A leucine on one helix of the hydrogenase maturation protease from Bacteroides sp. marks the site studied here, a mostly hydrophobic patch that also holds acidic side chains. The binder is a 63-residue minibinder. All structures and binding outcomes below come from computation, not measurement.

Target: MTPTDLNDRDVMQQRVLIMGIGNLVLQDEGFGIHVIRELQNSQLPPYVDLLDGGTAGLHLMGYLQQYERVVVVDAALDSYPEGTLRCLKPSFGEFPPLVTAHEIGLKDVLEALTVTGFCPEVTLIVCSVKKYTSLGVDLSPAVRASVLPAARMALKVADCGS

Starting binder: MSEVERALRRMERLLREPDPPIKEIAGIYLAATTGLEMSEESIRRAERLLLRALRRYRERRAR

Folding the sequences together gives this model.
Amino acid sequence: MTPTDLNDRDVMQQRVLIMGIGNLVLQDEGFGIHVIRELQNSQLPPYVDLLDGGTAGLHLMGYLQQYERVVVVDAALDSYPEGTLRCLKPSFGEFPPLVTAHEIGLKDVLEALTVTGFCPEVTLIVCSVKKYTSLGVDLSPAVRASVLPAARMALKVADCGS
Amino acid sequence: MSEVERALRRMERLLREPDPPIKEIAGIYLAATTGLEMSEESIRRAERLLLRALRRYRERRAR
């Protein structure tokens, strides 16, 4: 197998988006954005695209419909210890409690895509956080320690491919 | 009338039906927001219409 054959196949059939979602000015709620910033400093496979998805919203439908596979990185308000990373295949009955967007979040976007018939395969990487009500761009120590591991996990998921 | 206004009015008409056709409404939203030049105001209007349709859809599924 030549590099040309592999590259052509990867480009045509395995375009992957890694999207970070969060609110950068709400401390640990910015986790997904921090991971995207870490990945921007990395050498990426040619079939991997990055997106800062902000706090999500229905406008993401147009971006997401362009991909067969999407890796989403976000924070979750759950009962796991802070900084705990989980890699999930979300379903609408078992979607984790993400910190992004109060009424229009990733779940809404994916549901809307599903009803149109244009829904990518989604893998969700979440970091467990506590709820904060103060402004700040700094991550708590436990959550900050998970940024690099989450970036590596996202790349591994994207590379594992199909 | 513009193509954007026609799309938005069609979404509004469909949303008024007793059982709004969510697939068609979402399809119009997606086609408009990816294929037409829209002002920020028109984009927000389309988003509100789709969100209302999703809420109606969820309410029926929950029963």

That leucine is the target's L58. The binder's second helix brings Y29 against it and reaches target M61, Q65, V115 and T116. Its third helix covers target L58, I104 and A112, and pairs binder R58 with the acids D108 and E111. Substitutions are always in the binder, and each step starts from the parent sequence, the best design so far.

## Step 1: Positions 23, 47 and 51

What do K23→L, E47→Q and L51→I do together? Predicted affinity falls sharply. These residues originally touch target T116, L58 and I104, respectively, but the variant has no reliable pose, so the cause cannot be traced.

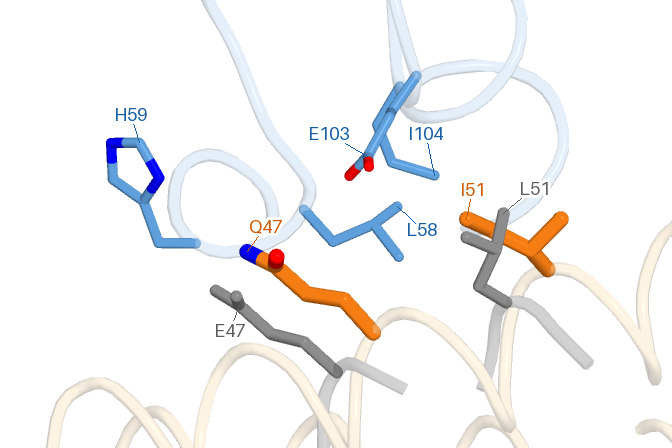
L51→I and E47→Q near target L58, H59, E103 and I104, with old side chains gray, new ones orange and the target blue. These views use one predicted model apiece and draw its polar contacts as dashes; a bond that most other predictions lack is treated as absent in the text.

## Step 2: Positions 22, 29, 30 and 51

How does the binder take I22→K, Y29→F, L30→A and L51→S? The set is predicted to be very harmful, and no convincing complex forms. Stripping hydrophobic side chains from target V115, M61 and I104 may be responsible, though no substitution is isolated.

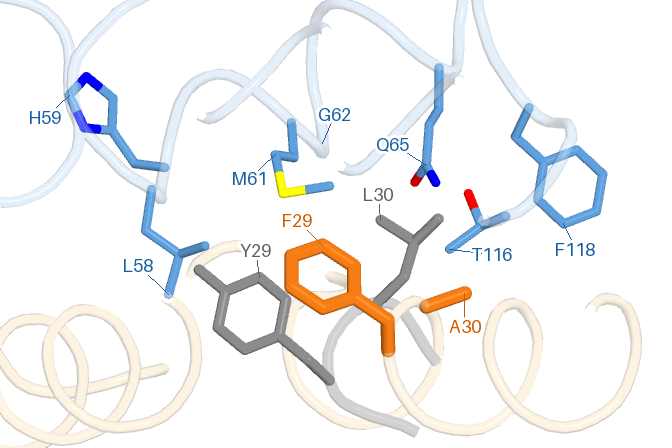
Y29→F and L30→A near target L58, M61 and Q65.

## Step 3: Position 57

Does Y57→W matter on the third helix? Predicted affinity hardly moves. The larger ring keeps the contact with target V115 and adds E111, apparently for little benefit, so tyrosine stays.

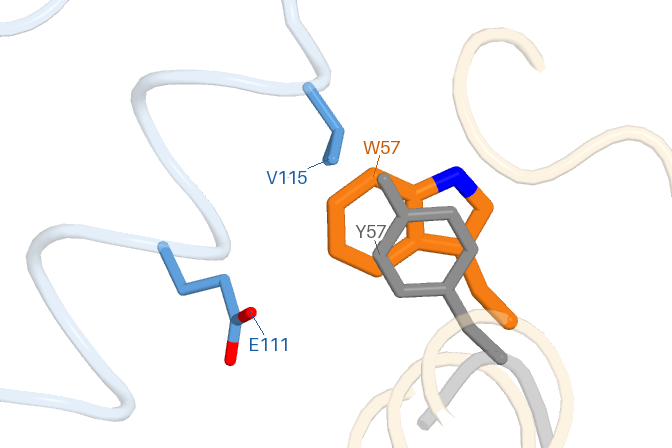
Y57→W beside target E111 and V115.

## Step 4: Position 29

What follows from Y29→M? The modelled interaction gets much stronger, and this becomes the parent sequence. Tyrosine lies against target L58 and M61 and hydrogen-bonds to the L58 backbone, whereas methionine keeps only the L58 packing. Meanwhile binder K23 and A26 meet target V115, and L30 reaches target L113. A side chain without the hydroxyl may let the helix seat better.

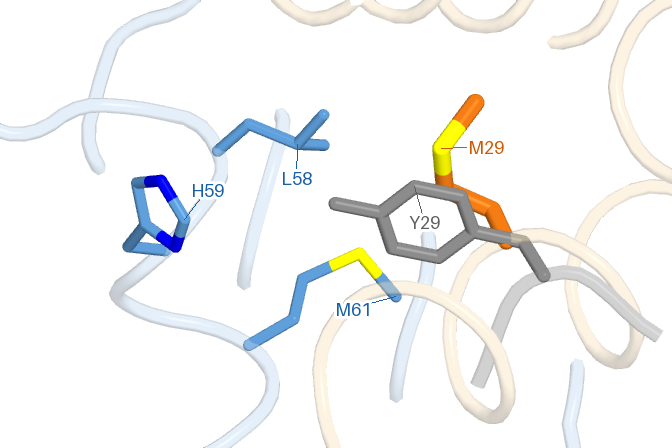
Y29→M beside target L58, H59 and M61.

## Step 5: Position 43

And I43→F, on the third helix? It is predicted to impair binding severely. The ring adds target L58 to isoleucine's contact with H59, but the second helix loses its newly made contacts with V115 and L113. Extra bulk here may shift the whole binder.

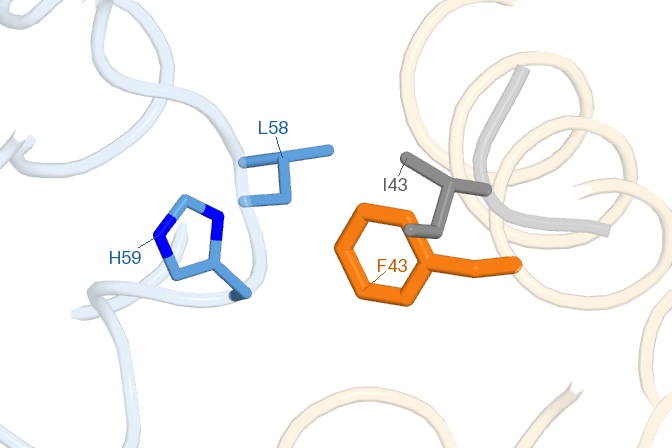
I43→F beside target L58 and H59.

## Step 6: Position 47

What happens with E47→A? The modelled interaction gets far weaker. In the parent sequence, glutamate hydrogen-bonds to target H102 and the L58 backbone while lying against L58 and I104. Alanine retains only the I104 contact, suggesting that glutamate's reach and polar tip both count.

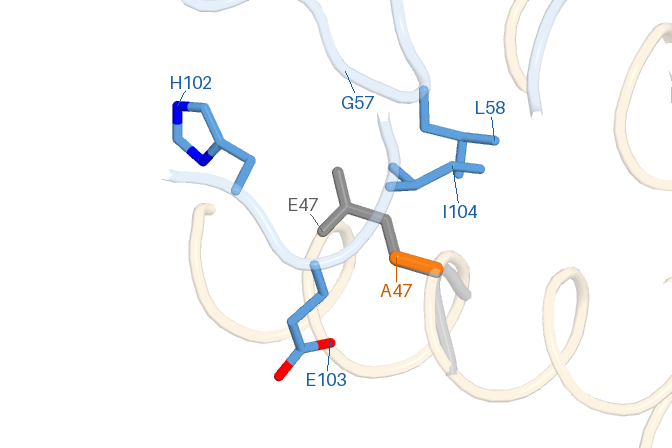
E47→A near target L58, H102 and I104.

## Step 7: Positions 48, 50, 51 and 58

Where do R48→P, L50→T, L51→R and R58→Q lead? Predicted affinity drops steeply, leaving no dependable pose. The leucines that cover target I104 are gone, as is the arginine pairing with D108 and E111, and proline may disrupt the third helix. Any of these could contribute.

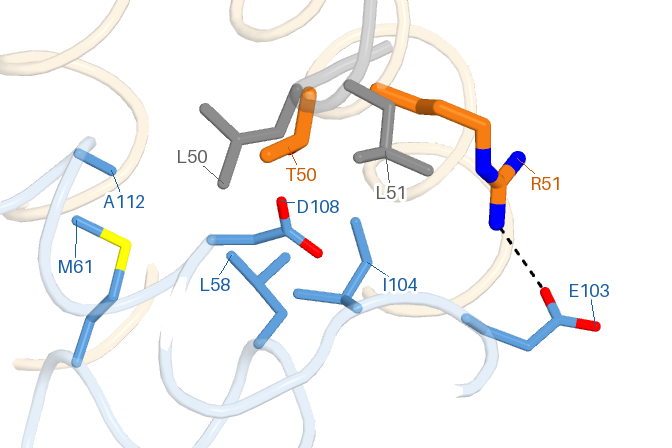
L50→T and L51→R near target E103, I104 and A112.

## Step 8: Position 27

What does G27→M do to the second helix? It is predicted to be very harmful. Glycine only grazes target T116, and methionine finds no lasting partner. Binder K23 also loses target V115 and T116, so this end of the interface seems to loosen.

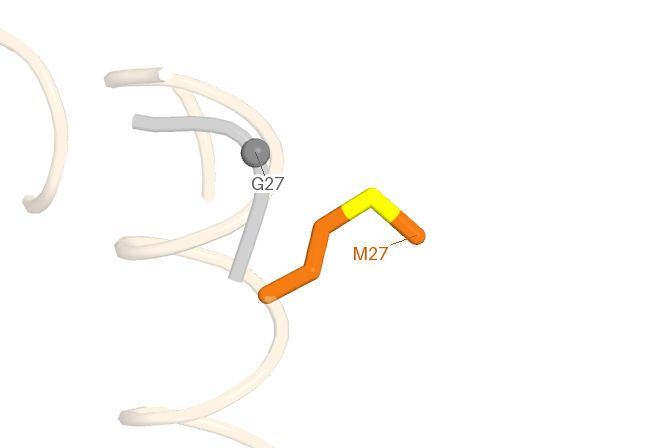
G27→M, with the old binder laid onto the new pose and no target residue near enough to draw.

## Step 9: Positions 27, 43 and 50

What about G27→M, I43→F and L50→M together? The combination is predicted to improve binding, and all three enter the parent sequence. M27 now rests on target T116 and F118, F43 touches L58 and H59, and M50 trades leucine's I104 and A112 contacts for L58. The first two substitutions each fare badly alone, so their effects evidently depend on context. L50→M may accommodate them, but it is never tested by itself.

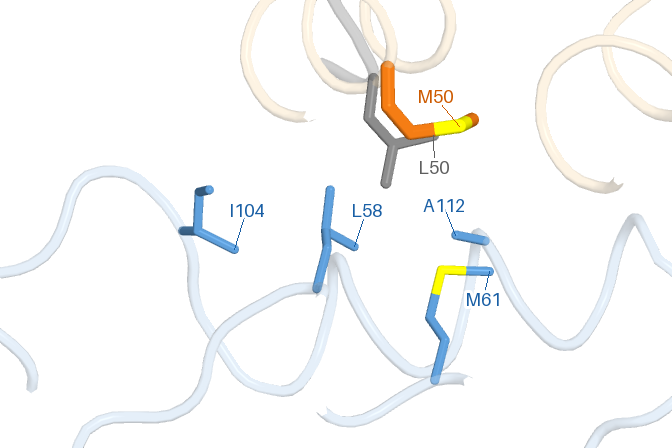
L50→M near target L58, M61, I104 and A112.

## Step 10: Positions 17, 23, 26 and 51

How do E17→R, K23→R, A26→V and L51→R fare? The modelled interaction gets weaker. R23 and R51 hydrogen-bond to the backbone of target T116 and E103, respectively, and V26 presses against A112, V115 and T116. However, position 51 gives up target I104 and D108, and binder M27 leaves F118. The new contacts apparently fail to repay such losses.

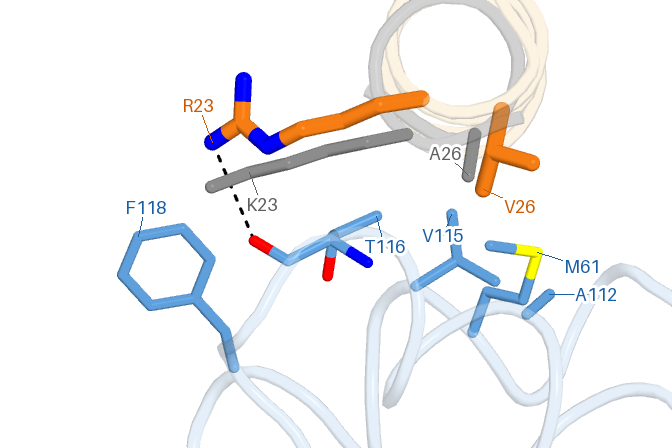
A26→V and K23→R near target A112, V115 and T116.

## Step 11: Position 17

What does E17→R do alone? It is predicted to be harmless, though no gain, and is not kept. Neither side chain at this loop position holds on to the target, which points to the other substitutions as the trouble in the previous step.

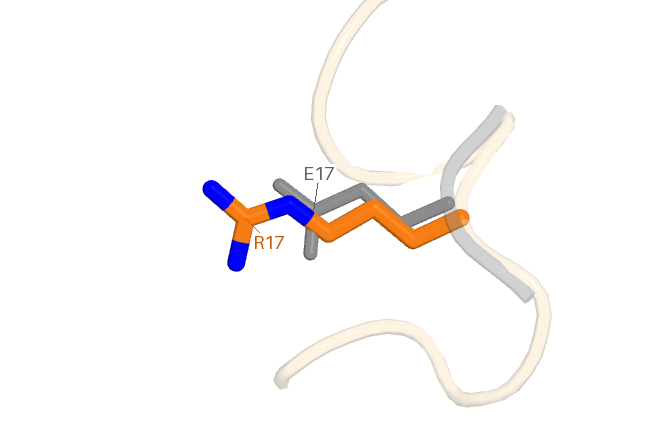
E17→R, with no target residue near enough to draw.

## Step 12: Positions 30, 47 and 58

What comes of L30→F, E47→L and R58→E? Predicted affinity falls a long way, and the pose becomes uncertain. Position 30 grows bulkier beside target M61 and Q65, position 47 can no longer hydrogen-bond to L58, and an acid replaces the partner of D108 and E111. Charge repulsion is one plausible cause among several.

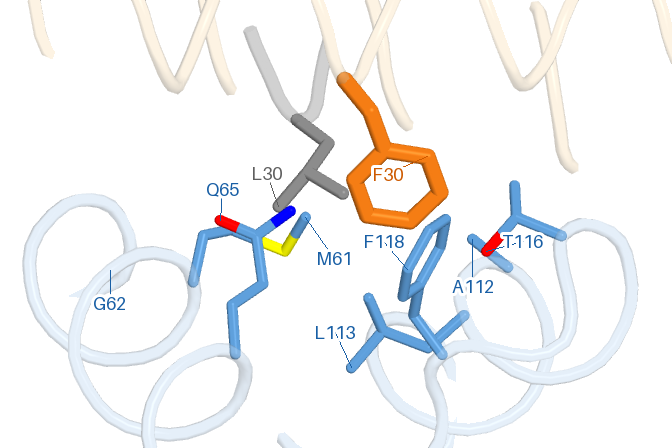
L30→F near target M61, Q65 and L113.

## Step 13: Position 22

Does the isomer swap I22→L register? It is predicted to impair binding. Both side chains touch target V115, but binder K23 loses T116 and Y57 loses V115. The different branching may nudge these neighbours away.

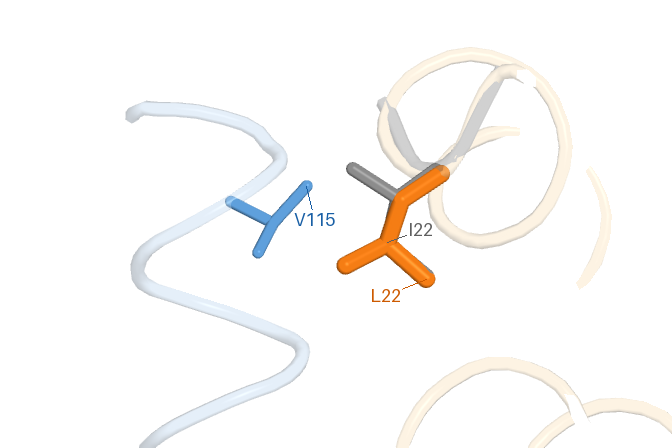
I22→L beside target V115.

## Step 14: Positions 7, 27, 29 and 51

What is the effect of A7→V, M27→D, M29→F and L51→M? Predicted affinity rises, and the parent sequence takes all four. M51 adds target L58 to leucine's I104 and D108 contacts, F29 keeps L58 and M61 covered, and binder K23 gains a hydrogen bond to the T116 backbone. V7 makes no stable contact, and D27 only brushes target T116. Fuller burial of L58 may help, but no single substitution can claim the gain.

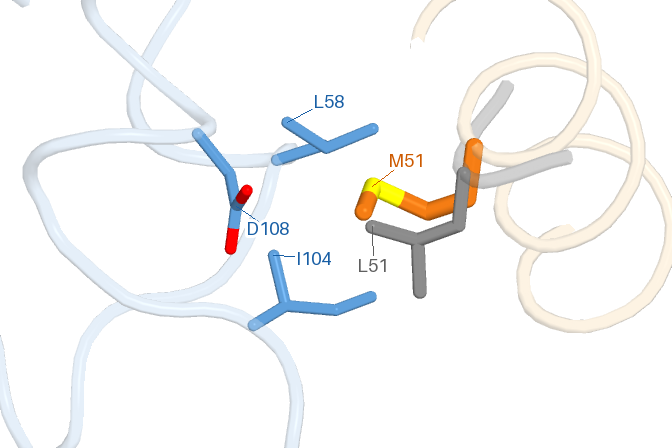
L51→M beside target L58, I104 and D108.

## Step 15: Position 26

How does A26→K play out? The modelled interaction gets much weaker, with no trustworthy pose. Alanine sits against target V115, where a long, charged side chain probably lacks both room and a partner.

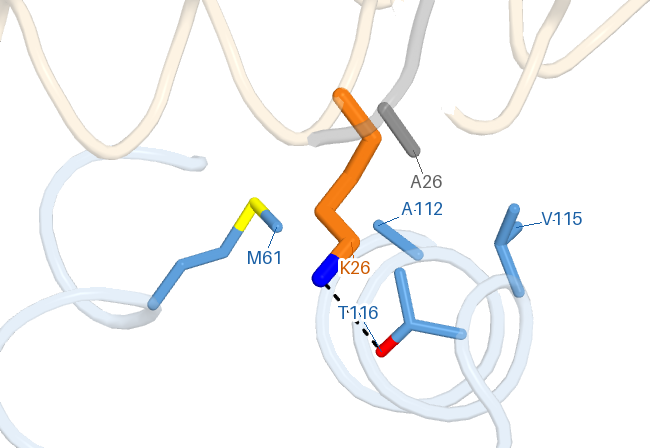
A26→K near target A112, V115 and T116.

## Step 16: Positions 26, 30, 47 and 61

What results from A26→R, L30→K, E47→M and R61→I? They are predicted to be very harmful, and no settled complex emerges. Charges arrive where the binder meets target V115 and M61, while the hydrogen bond to L58 and the salt bridge from binder R61 to E111 become impossible. The blame cannot be divided.

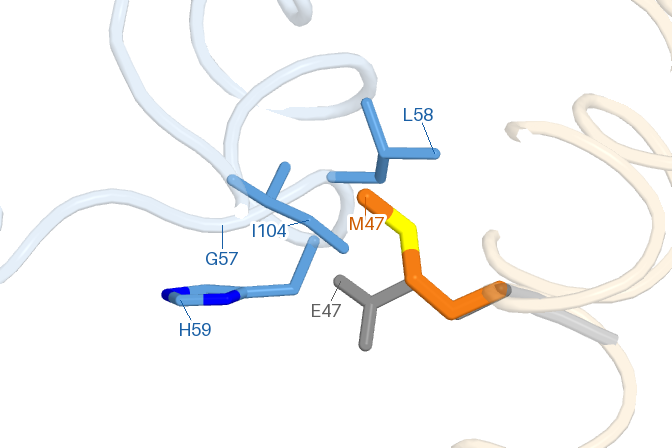
E47→M near target L58, H59 and I104, with the variant laid onto the earlier design's pose.

## Step 17: Positions 22, 26, 29 and 30

And I22→V, A26→Q, F29→N and L30→I? Predicted affinity falls heavily, again without a credible pose. Polar amides replace the nonpolar groups facing target V115, L58 and M61, which plausibly undermines the second helix's fit.

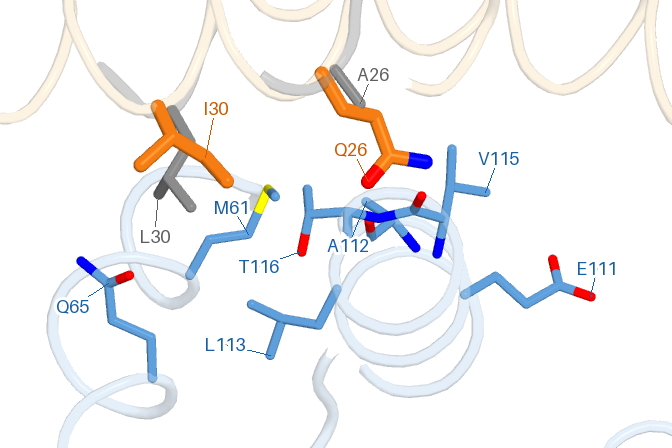
A26→Q and L30→I near target M61, Q65 and V115, with the variant laid onto the earlier design's pose.

## What the target asks of a binder

The best design comes from step 14, with a confidently modelled interface and predicted binding far stronger than at the start. It carries A7→V, G27→D, Y29→F, I43→F, L50→M and L51→M.

Final binder: MSEVERVLRRMERLLREPDPPIKEIADIFLAATTGLEMSEESFRRAERLMMRALRRYRERRAR

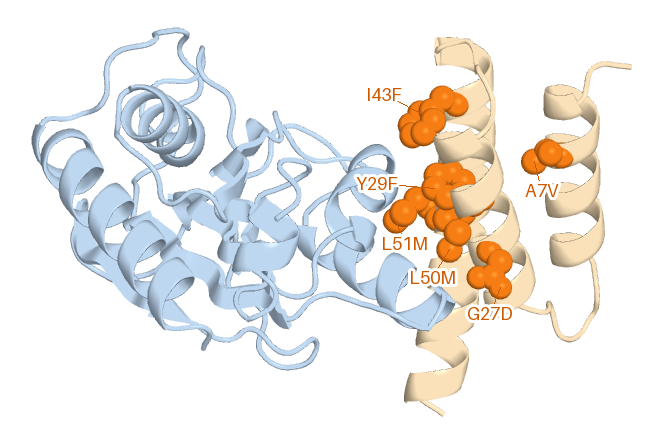
The final complex, with the target pale blue, the binder pale orange and side chains that differ from the start as orange spheres.

The predictions favor nonpolar cover for target L58, M61 and I104, supplied by binder F29, L30, M50 and M51, with L54 against target A112. They favor glutamate at binder position 47, hydrogen-bonded to the L58 backbone. Near target V115 and T116, they favor binder I22, K23, a small A26 and an aromatic at 57. Binder R58 and R61 complement target D108 and E111, although their replacements are tested only in groups.

The predictions argue against long or charged side chains at binder position 26, against trimming E47, and against adding bulk at 27 or 43 in isolation. An extra contact appears useful only when the rest of the interface stays well seated.